# Side-chain changes in a nanobody against a Peptostreptococcus endonuclease

The target was an endonuclease from Peptostreptococcus: MYFTYLLRCKDDSLYCGYTNDIVHRMELHKAGKGAKYVRAKGFHKLEFYIVSNTKSDAMKFEVYIKKLSKLEKEKLVRGECNSLDRLGIYYQLVLSTRI

The starting nanobody, numbered sequentially along its chain, was: EVQLVESGGGLVQPGGSLRLSCAASGRGFSRYSLAWYRQAPGKGRELVAGIFIRGRPGYADSVKGRFTISRDNAKNTLYLQMNSLRPEDTAVYYCAASRVLYDDDGDSLSLVLQYWGQGTLVTVSS

A model of the two together, with the target as the first chain:
């Protein structure tokens, strides 16, 4: 299974990526060992991740999310996922929740 | 933490039905995204059915219309009703609970939590 994720950086910007191991990938970002963009901006928070069954589907979600405006990305952060449903790809969304 | 125990697997004829249960223990069951996965012999684990935090169910195309996922928060139990079973549904079925935690005290720390059951075997064969 594969994961497409949205990170919030310390400057309030949003970064989208994908991985086959979400736990390990988040540890890399937290340690400043992830993507250049996130290292430069600083990791703040994992807003959500998407589980899909294939690498191709995870990449399709990543491409789609990267094209969204910040306002549209913020809708996904709130759980308003109608735009993802329109891709016709089966997925599970896991949102960040407060302790 | 959450502990998950699956039950209800067994041997059935093609076209038959089974109902899987996943009993959860631990705090905060209602706060997790819940899913059923399966792993056929020699294959990777695949997502079969899931429930969003808001309770919206979703299904892989291979099971849509045949399987129904449901959740009883009062009993801390996740269910998978499997109808019209096919030989290709033969797999070990796993319950999974997933959550991303943060706190809002100014030093946000995201923690990805994933918990898995032991699995229950479903065999669909004549």
């Amino acid at each position: 299974m594969y994961f497409t994720y949205l990170l919030r950086c310390k400057d309030d910007s949003l970064y989208c990526g994908y991985t086959n191991d979400i736990v390990h990938r988040m540890e890399l970002h937290k340690a400043g060992k992830g993507a250049k963009y996130v290292r430069a901006k600083g990791f703040h928070k994992l807003e959500f991740y998407i589980v899909s069954n294939t690498k191709s589907d995870a990449m399709k979600f990543e491409v789609y999310i990267k094209k969204l405006s910040k306002l549209e990305k913020e809708k996904l952060v709130r759980g308003e996922c109608n735009s993802l449903d329109r891709l016709g790809i089966y997925y599970q969304l896991v949102l960040s929740t407060r302790i | 933490e959450v502990q998950l125990v699956e039950s209800g697997g067994g041997l059935v004829q093609p076209g038959g039905s089974l109902r899987l249960s996943c009993a959860a223990s631990g705090r905060g069951f209602s706060r997790y995204s819940l899913a059923w996965y399966r792993q056929a012999p020699g294959k990777g684990r695949e997502l079969v059915a899931g429930i969003f935090i808001r309770g919206r169910p979703g299904y892989a195309d291979s099971v849509k219309g045949r399987f129904t996922i449901s959740r009883d928060n009062a009993k801390n139990t996740l269910y998978l009703q499997m109808n019209s079973l096919r030989p290709e549904d033969t797999a070990v079925y796993y319950c999974a609970a997933s959550r991303v935690l943060y706190d809002d005290d100014g030093d946000s720390l995201s923690l990805v939590l994933q918990y898995w059951g032991q699995g229950t075997l479903v065999t669909v064969s004549s």

Nothing here was measured; structures and binding effects alike are predictions.

## Design 1: S33M

S33, in the nanobody's CDR1, only grazed target Q92, L93 and V94. With methionine there, computed binding went down, and the starting sequence remained the reference. The model could not place the variant reliably, so I can only suggest that the longer side chain lacked room against this target strand.

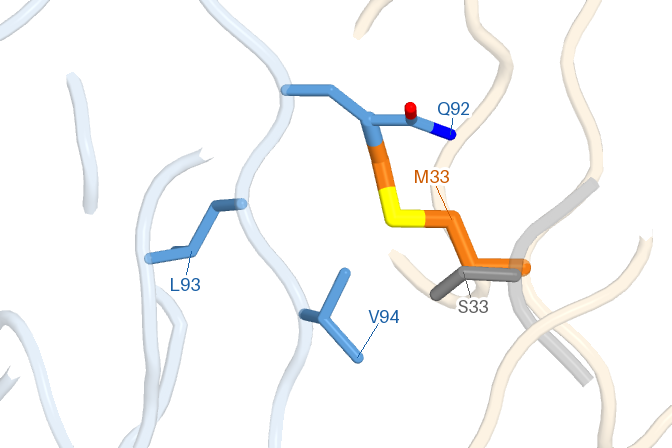
S33M beside target Q92, L93 and V94, with the old side chain gray, the new one orange and target residues blue. Only one of the repeated predictions is pictured each time, with dashes for its possible hydrogen bonds; the text follows the consensus of the predictions, so the two can differ.

## Design 2: L101V/D107Y/L109T

In CDR3, L101 lay against target I99 and L109 against target K30, while D107 had no lasting partner. The combination was superior by the score and became the reference, carrying all three changes forward. V101 and T109 kept the same partners, and Y107 found none. Smaller side chains evidently sufficed at 101 and 109, but the contacts neither explain the gain nor assign it to one change.

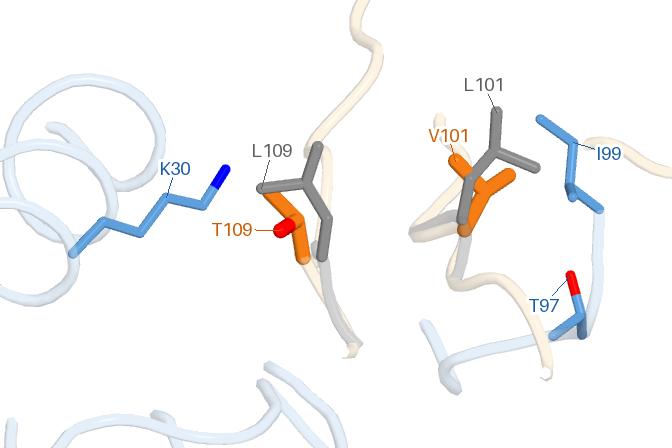
L101V and L109T with target K30, T97 and I99.

## Design 3: Y102M

Y102 in CDR3 packed against target K45, S96, T97 and R98, and its backbone hydrogen-bonded to the backbone of target T97 and I99. The calculation strongly disfavored methionine. M102 preserved the backbone pairing but packed only against K45, which suggests that a flexible chain could not cover the surface the broad ring had.

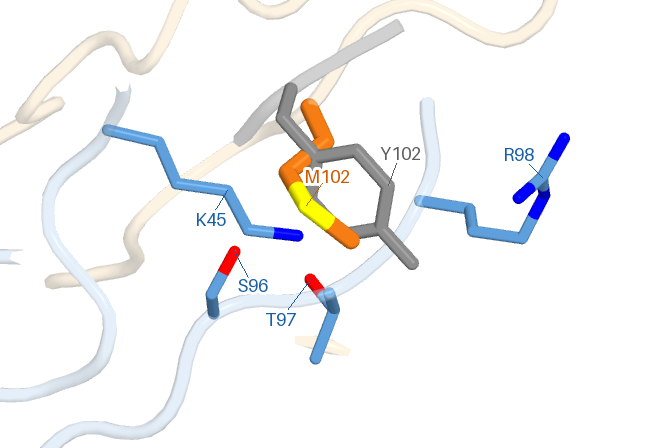
Y102M with target K45, S96, T97 and R98.

## Design 4: F52I

In the reference, the ring of F52 in CDR2 rested on target Y90, Y91 and Q92. The modelled interaction got much weaker with isoleucine, and no dependable binding mode emerged. Hydrophobicity alone was apparently insufficient; a flat ring probably fits this stretch better than a β-branched side chain.

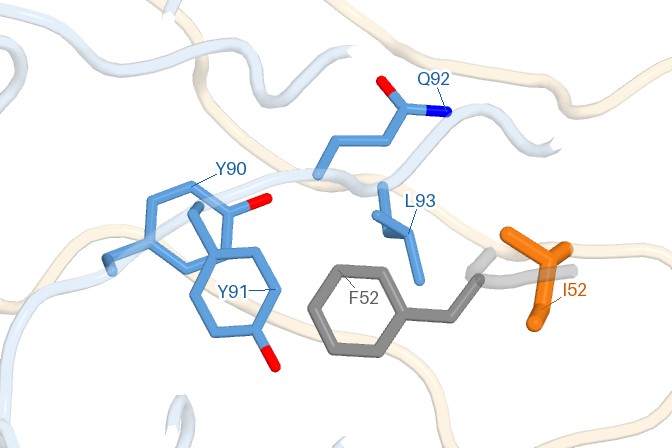
F52I, superimposed on the earlier design's pose, with target Y90, Y91, Q92 and L93.

## Design 5: Y102D

Aspartate replaced the nanobody tyrosine that spanned target K45 and S96 through R98. By the model, this design was far less likely to bind, and its placement was uncertain. A carboxylate near lysine and arginine might look attractive, but it presumably could not repay the lost ring packing and the cost of shedding water.

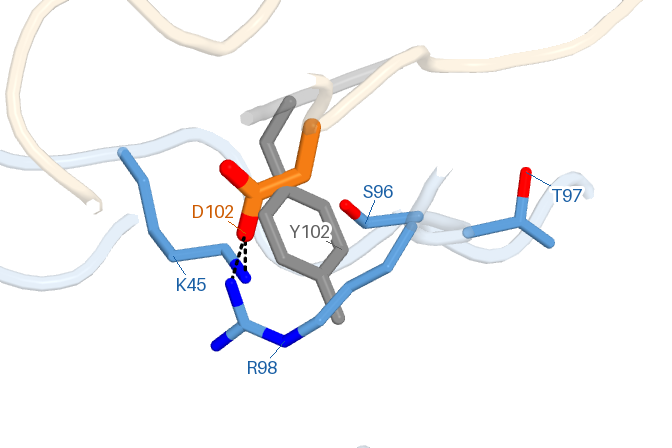
Y102D with target K45, S96, T97 and R98.

## Design 6: A35Q

A35 in CDR1 made only glancing contact with target Q92. Computed binding fell sharply with glutamine. Q35 found no steady partner, and other nanobody residues let go: L34 lost its backbone hydrogen bond to target Q92, I53 its packing on target L95, and A60 its packing on target Y90. The added bulk likely disturbed how this whole face sat.

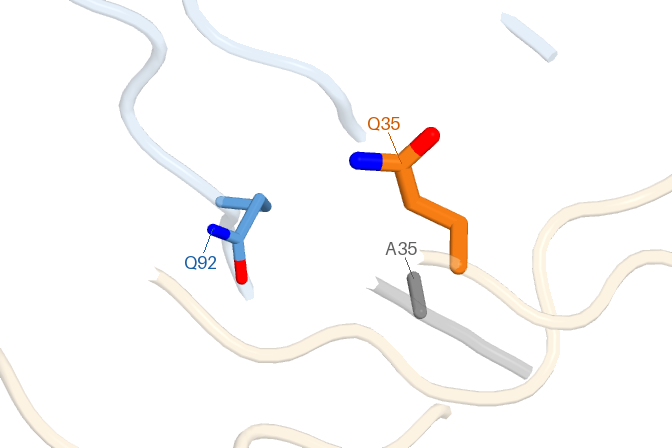
A35Q next to target Q92.

## Design 7: R99K

R99 in CDR3 hydrogen-bonded to target T97 and the backbone of target R98. Lysine proved inferior by the score. K99 kept the positive charge but lost those bonds and merely brushed target V94, so the reach and spread of donors in the guanidinium group seem to matter.

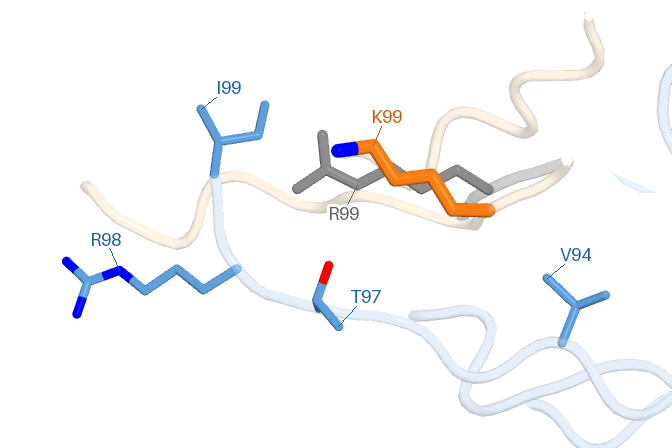
R99K with target V94, T97, R98 and I99.

## Design 8: P57T

P57 in CDR2 had no persistent contact with the target. With threonine, the modelled interaction got stronger, and this design became the reference. T57 did not engage the target either, but nanobody I51 gained a backbone hydrogen bond to target Q92. Removing proline's constraint may have let CDR2 settle against the target strand.

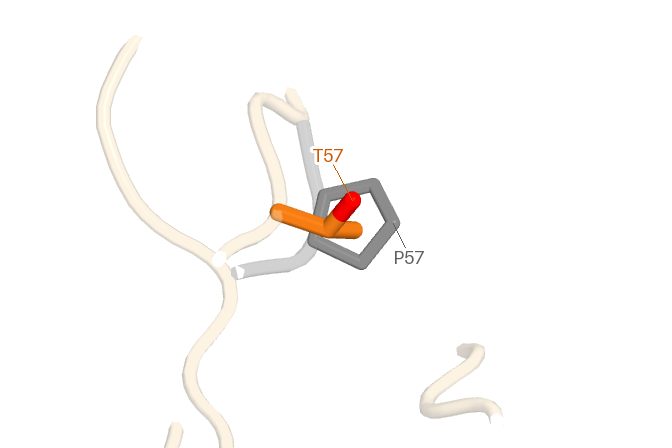
P57T, with no target residue near enough to be drawn.

## Design 9: F52N/Y59N/S110Q

Nanobody F52 now lay on target Y91, Q92 and L93, and Y59 skimmed target Y90. S110 in CDR3 hydrogen-bonded to target K30 and the backbone of target L46, against which it also packed. The design was heavily disfavored by the calculation and gave no trustworthy complex. Losing the F52 ring is a plausible cause, given design 4, though the other changes may have contributed.

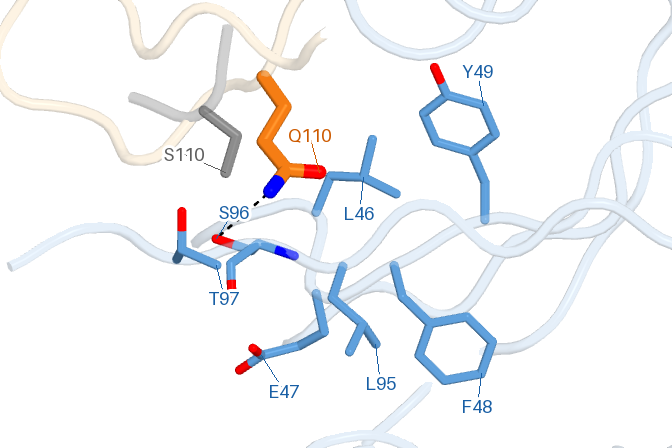
S110Q with target L46 through Y49 and L95 through T97.

## Design 10: Y102T

Threonine took the place of nanobody Y102, which covered target K45, S96, T97 and R98. Computed binding went down. T102 retained the backbone pairing and K45 contact and hydrogen-bonded to S96, while nanobody V100 gained a backbone hydrogen bond to T97. These bonds may have partly offset the missing ring, since the penalty was milder than those of methionine and aspartate against the previous reference.

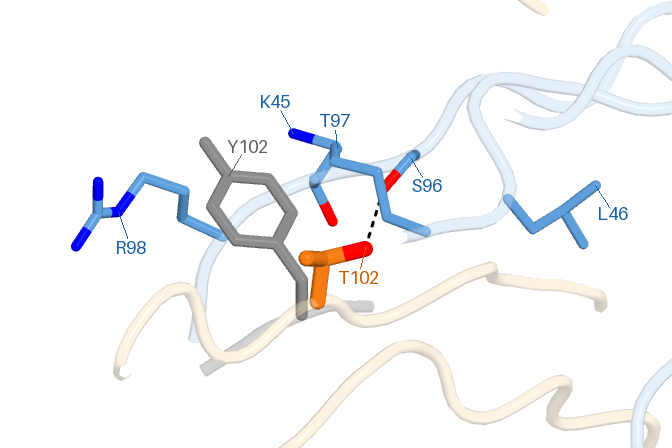
Y102T with target K45, L46, S96, T97 and R98.

## Design 11: L34H/R99Y/D104W

On the nanobody, L34 made a backbone hydrogen bond to target Q92, R99 bonded to target T97 and R98, and D104 formed a salt bridge with that same R98. The result was far inferior by the score. H34 kept its bond, but Y99 only grazed target V94, and W104 traded the salt bridge for a backbone hydrogen bond, lying against target R98 and I99. Nanobody I51 also lost its bond to Q92. The lost polar contacts probably outweighed the new ones, although the changes were not separated here.

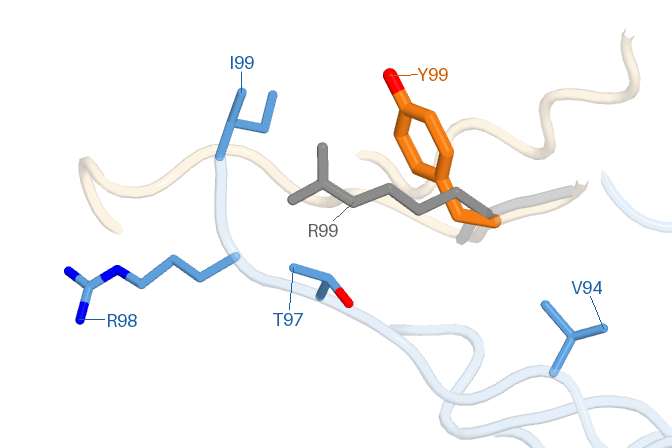
R99Y with target V94, T97, R98 and I99.

## Design 12: F52R/V112W/Q114Y

Nanobody F52 covered target Y91 through L93, V112 sat on I22 and V23 of a target helix, and Q114 lightly met target F3, V23 and Y49. The modelled interaction became much weaker. R52 hydrogen-bonded to target Y91 and packed on L93, W112 met target V23 and M26, and Y114 reached target M1. Nanobody Y37 picked up target V51, but I53 left target L95 and R56 lost its hydrogen bond to target Y91. I suspect the larger side chains together shifted CDR2 out of place.

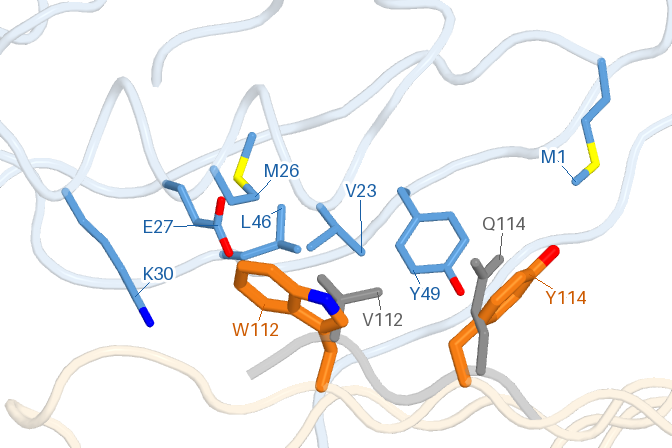
V112W and Q114Y with target M1, V23, M26, E27, K30, L46 and Y49.

## Design 13: I51N/Y102Q/V112E

Nanobody I51 made the backbone bond to target Q92, Y102 lay along target K45 and S96 through R98, and V112 touched target I22 and V23. This combination was much less likely to bind, by the model, which settled on no clear arrangement. Each change put a polar or charged group in place of a largely nonpolar one, and any of them could have cost packing.

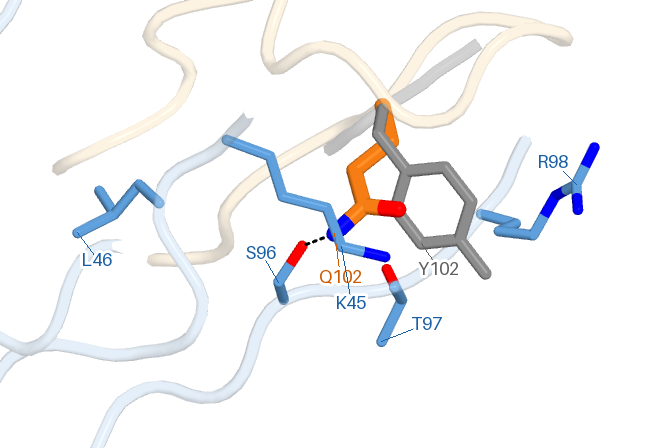
Y102Q with target K45, L46, S96, T97 and R98.

## Design 14: R99Y

This time tyrosine alone replaced nanobody R99, the hydrogen-bond partner of target T97 and R98. Computed binding dropped steeply. Y99 again only skimmed target V94, and nanobody I51 again lost its bond to target Q92. This change could therefore account for much of design 11, probably because a rigid phenol cannot reproduce arginine's hydrogen bonding.

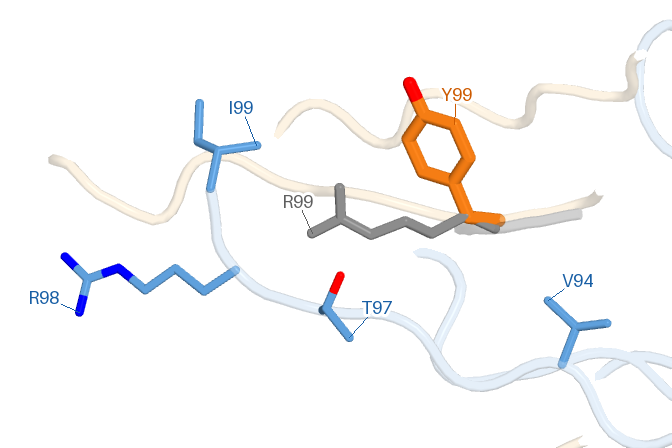
R99Y as a single change, with target V94, T97, R98 and I99.

## Design 15: S98I/Y102Q/Q114W

Nanobody S98 lay loosely by target Y49 and V94, and Q114 by target F3, V23 and Y49, while Y102 packed across target K45 and S96 through R98. The calculation disfavored this design by a wide margin. With no reliable structure, I would suspect the missing tyrosine ring, perhaps compounded by crowding from isoleucine and tryptophan.

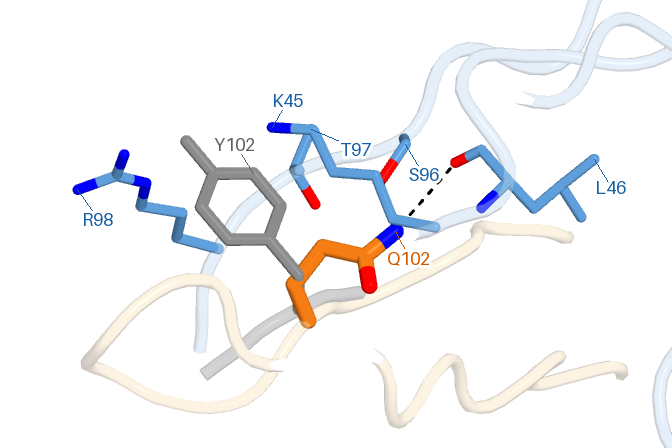
Y102Q among target K45, L46, S96, T97 and R98.

## Design 16: R99T

Threonine replaced the nanobody arginine that bonded to target T97 and the R98 backbone. By the score, it was greatly inferior. T99 made only faint contact with target V94, L95 and T97. It offered neither length nor positive charge, which may be why it cost more than lysine did.

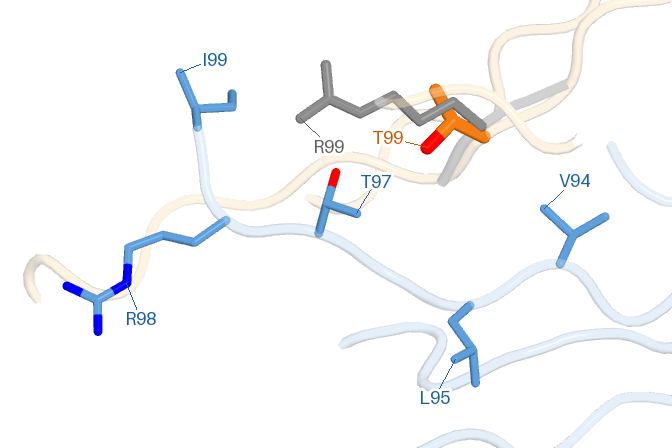
R99T with target V94, L95, T97, R98 and I99.

## Design 17: G50Y

G50 in CDR2 made a backbone hydrogen bond to target Y90. Tyrosine left the modelled interaction far weaker, and the complex could not be positioned with confidence. Where the backbone approaches so closely, there was probably no space for a ring.

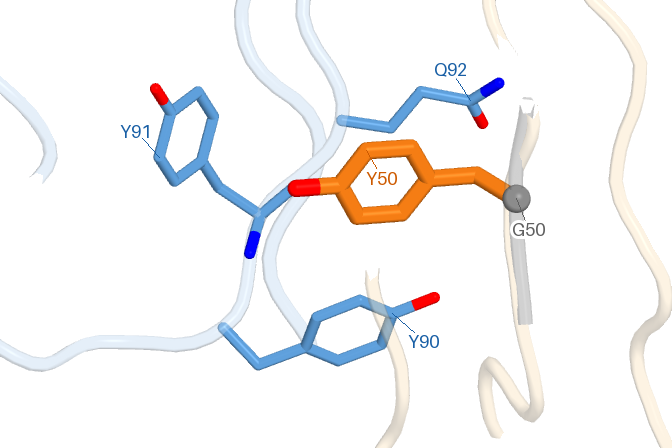
G50Y, superimposed on the earlier design's pose, with target Y90, Y91 and Q92.

## What this target wants from a binder

The best overall was design 8, carrying P57T/L101V/D107Y/L109T. Its computed binding was far above that of the start, and its interface was predicted with confidence.

Its sequence was: EVQLVESGGGLVQPGGSLRLSCAASGRGFSRYSLAWYRQAPGKGRELVAGIFIRGRTGYADSVKGRFTISRDNAKNTLYLQMNSLRPEDTAVYYCAASRVVYDDDGYSTSLVLQYWGQGTLVTVSS

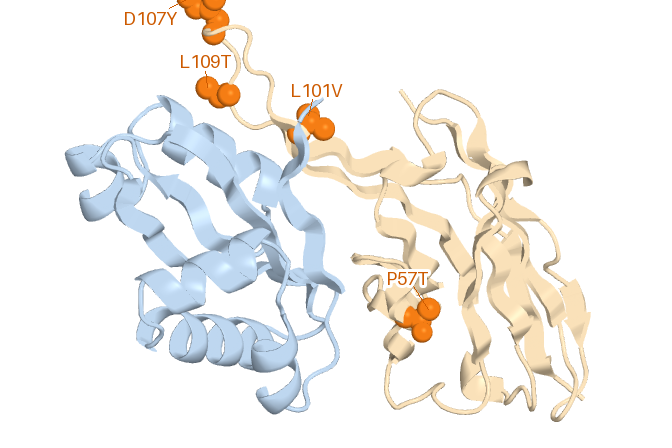
The whole final complex, with the target pale blue, the nanobody pale orange and side chains that differ from the start as orange spheres.

The predictions favored a binder that followed the target's C-terminal stretch, Y90 to I99. At one end, nanobody L34, A49, G50, I51 and G58 made backbone hydrogen bonds to target Y90 or Q92, and R56 formed a salt bridge with target D85. This face did best with an aromatic ring at binder position 52, small residues at 33, 35 and 50, and threonine rather than proline at 57.

At the other end, nanobody V100 and Y102 paired with the target backbone. The calculation preferred tyrosine at 102, apparently for its broad packing, and arginine at 99, apparently for its hydrogen bonds. The salt bridge from D104 to target R98, the hold of S110 on target K30 and L46, and the nonpolar contact of V112 with the target helix look worth keeping, though none was tested alone. Likewise, V101, Y107 and T109 were favored only as a set.

The predictions argued against adding bulk where the binder sat close, giving up the rings of F52 and Y102, or treating charge alone as a substitute for R99.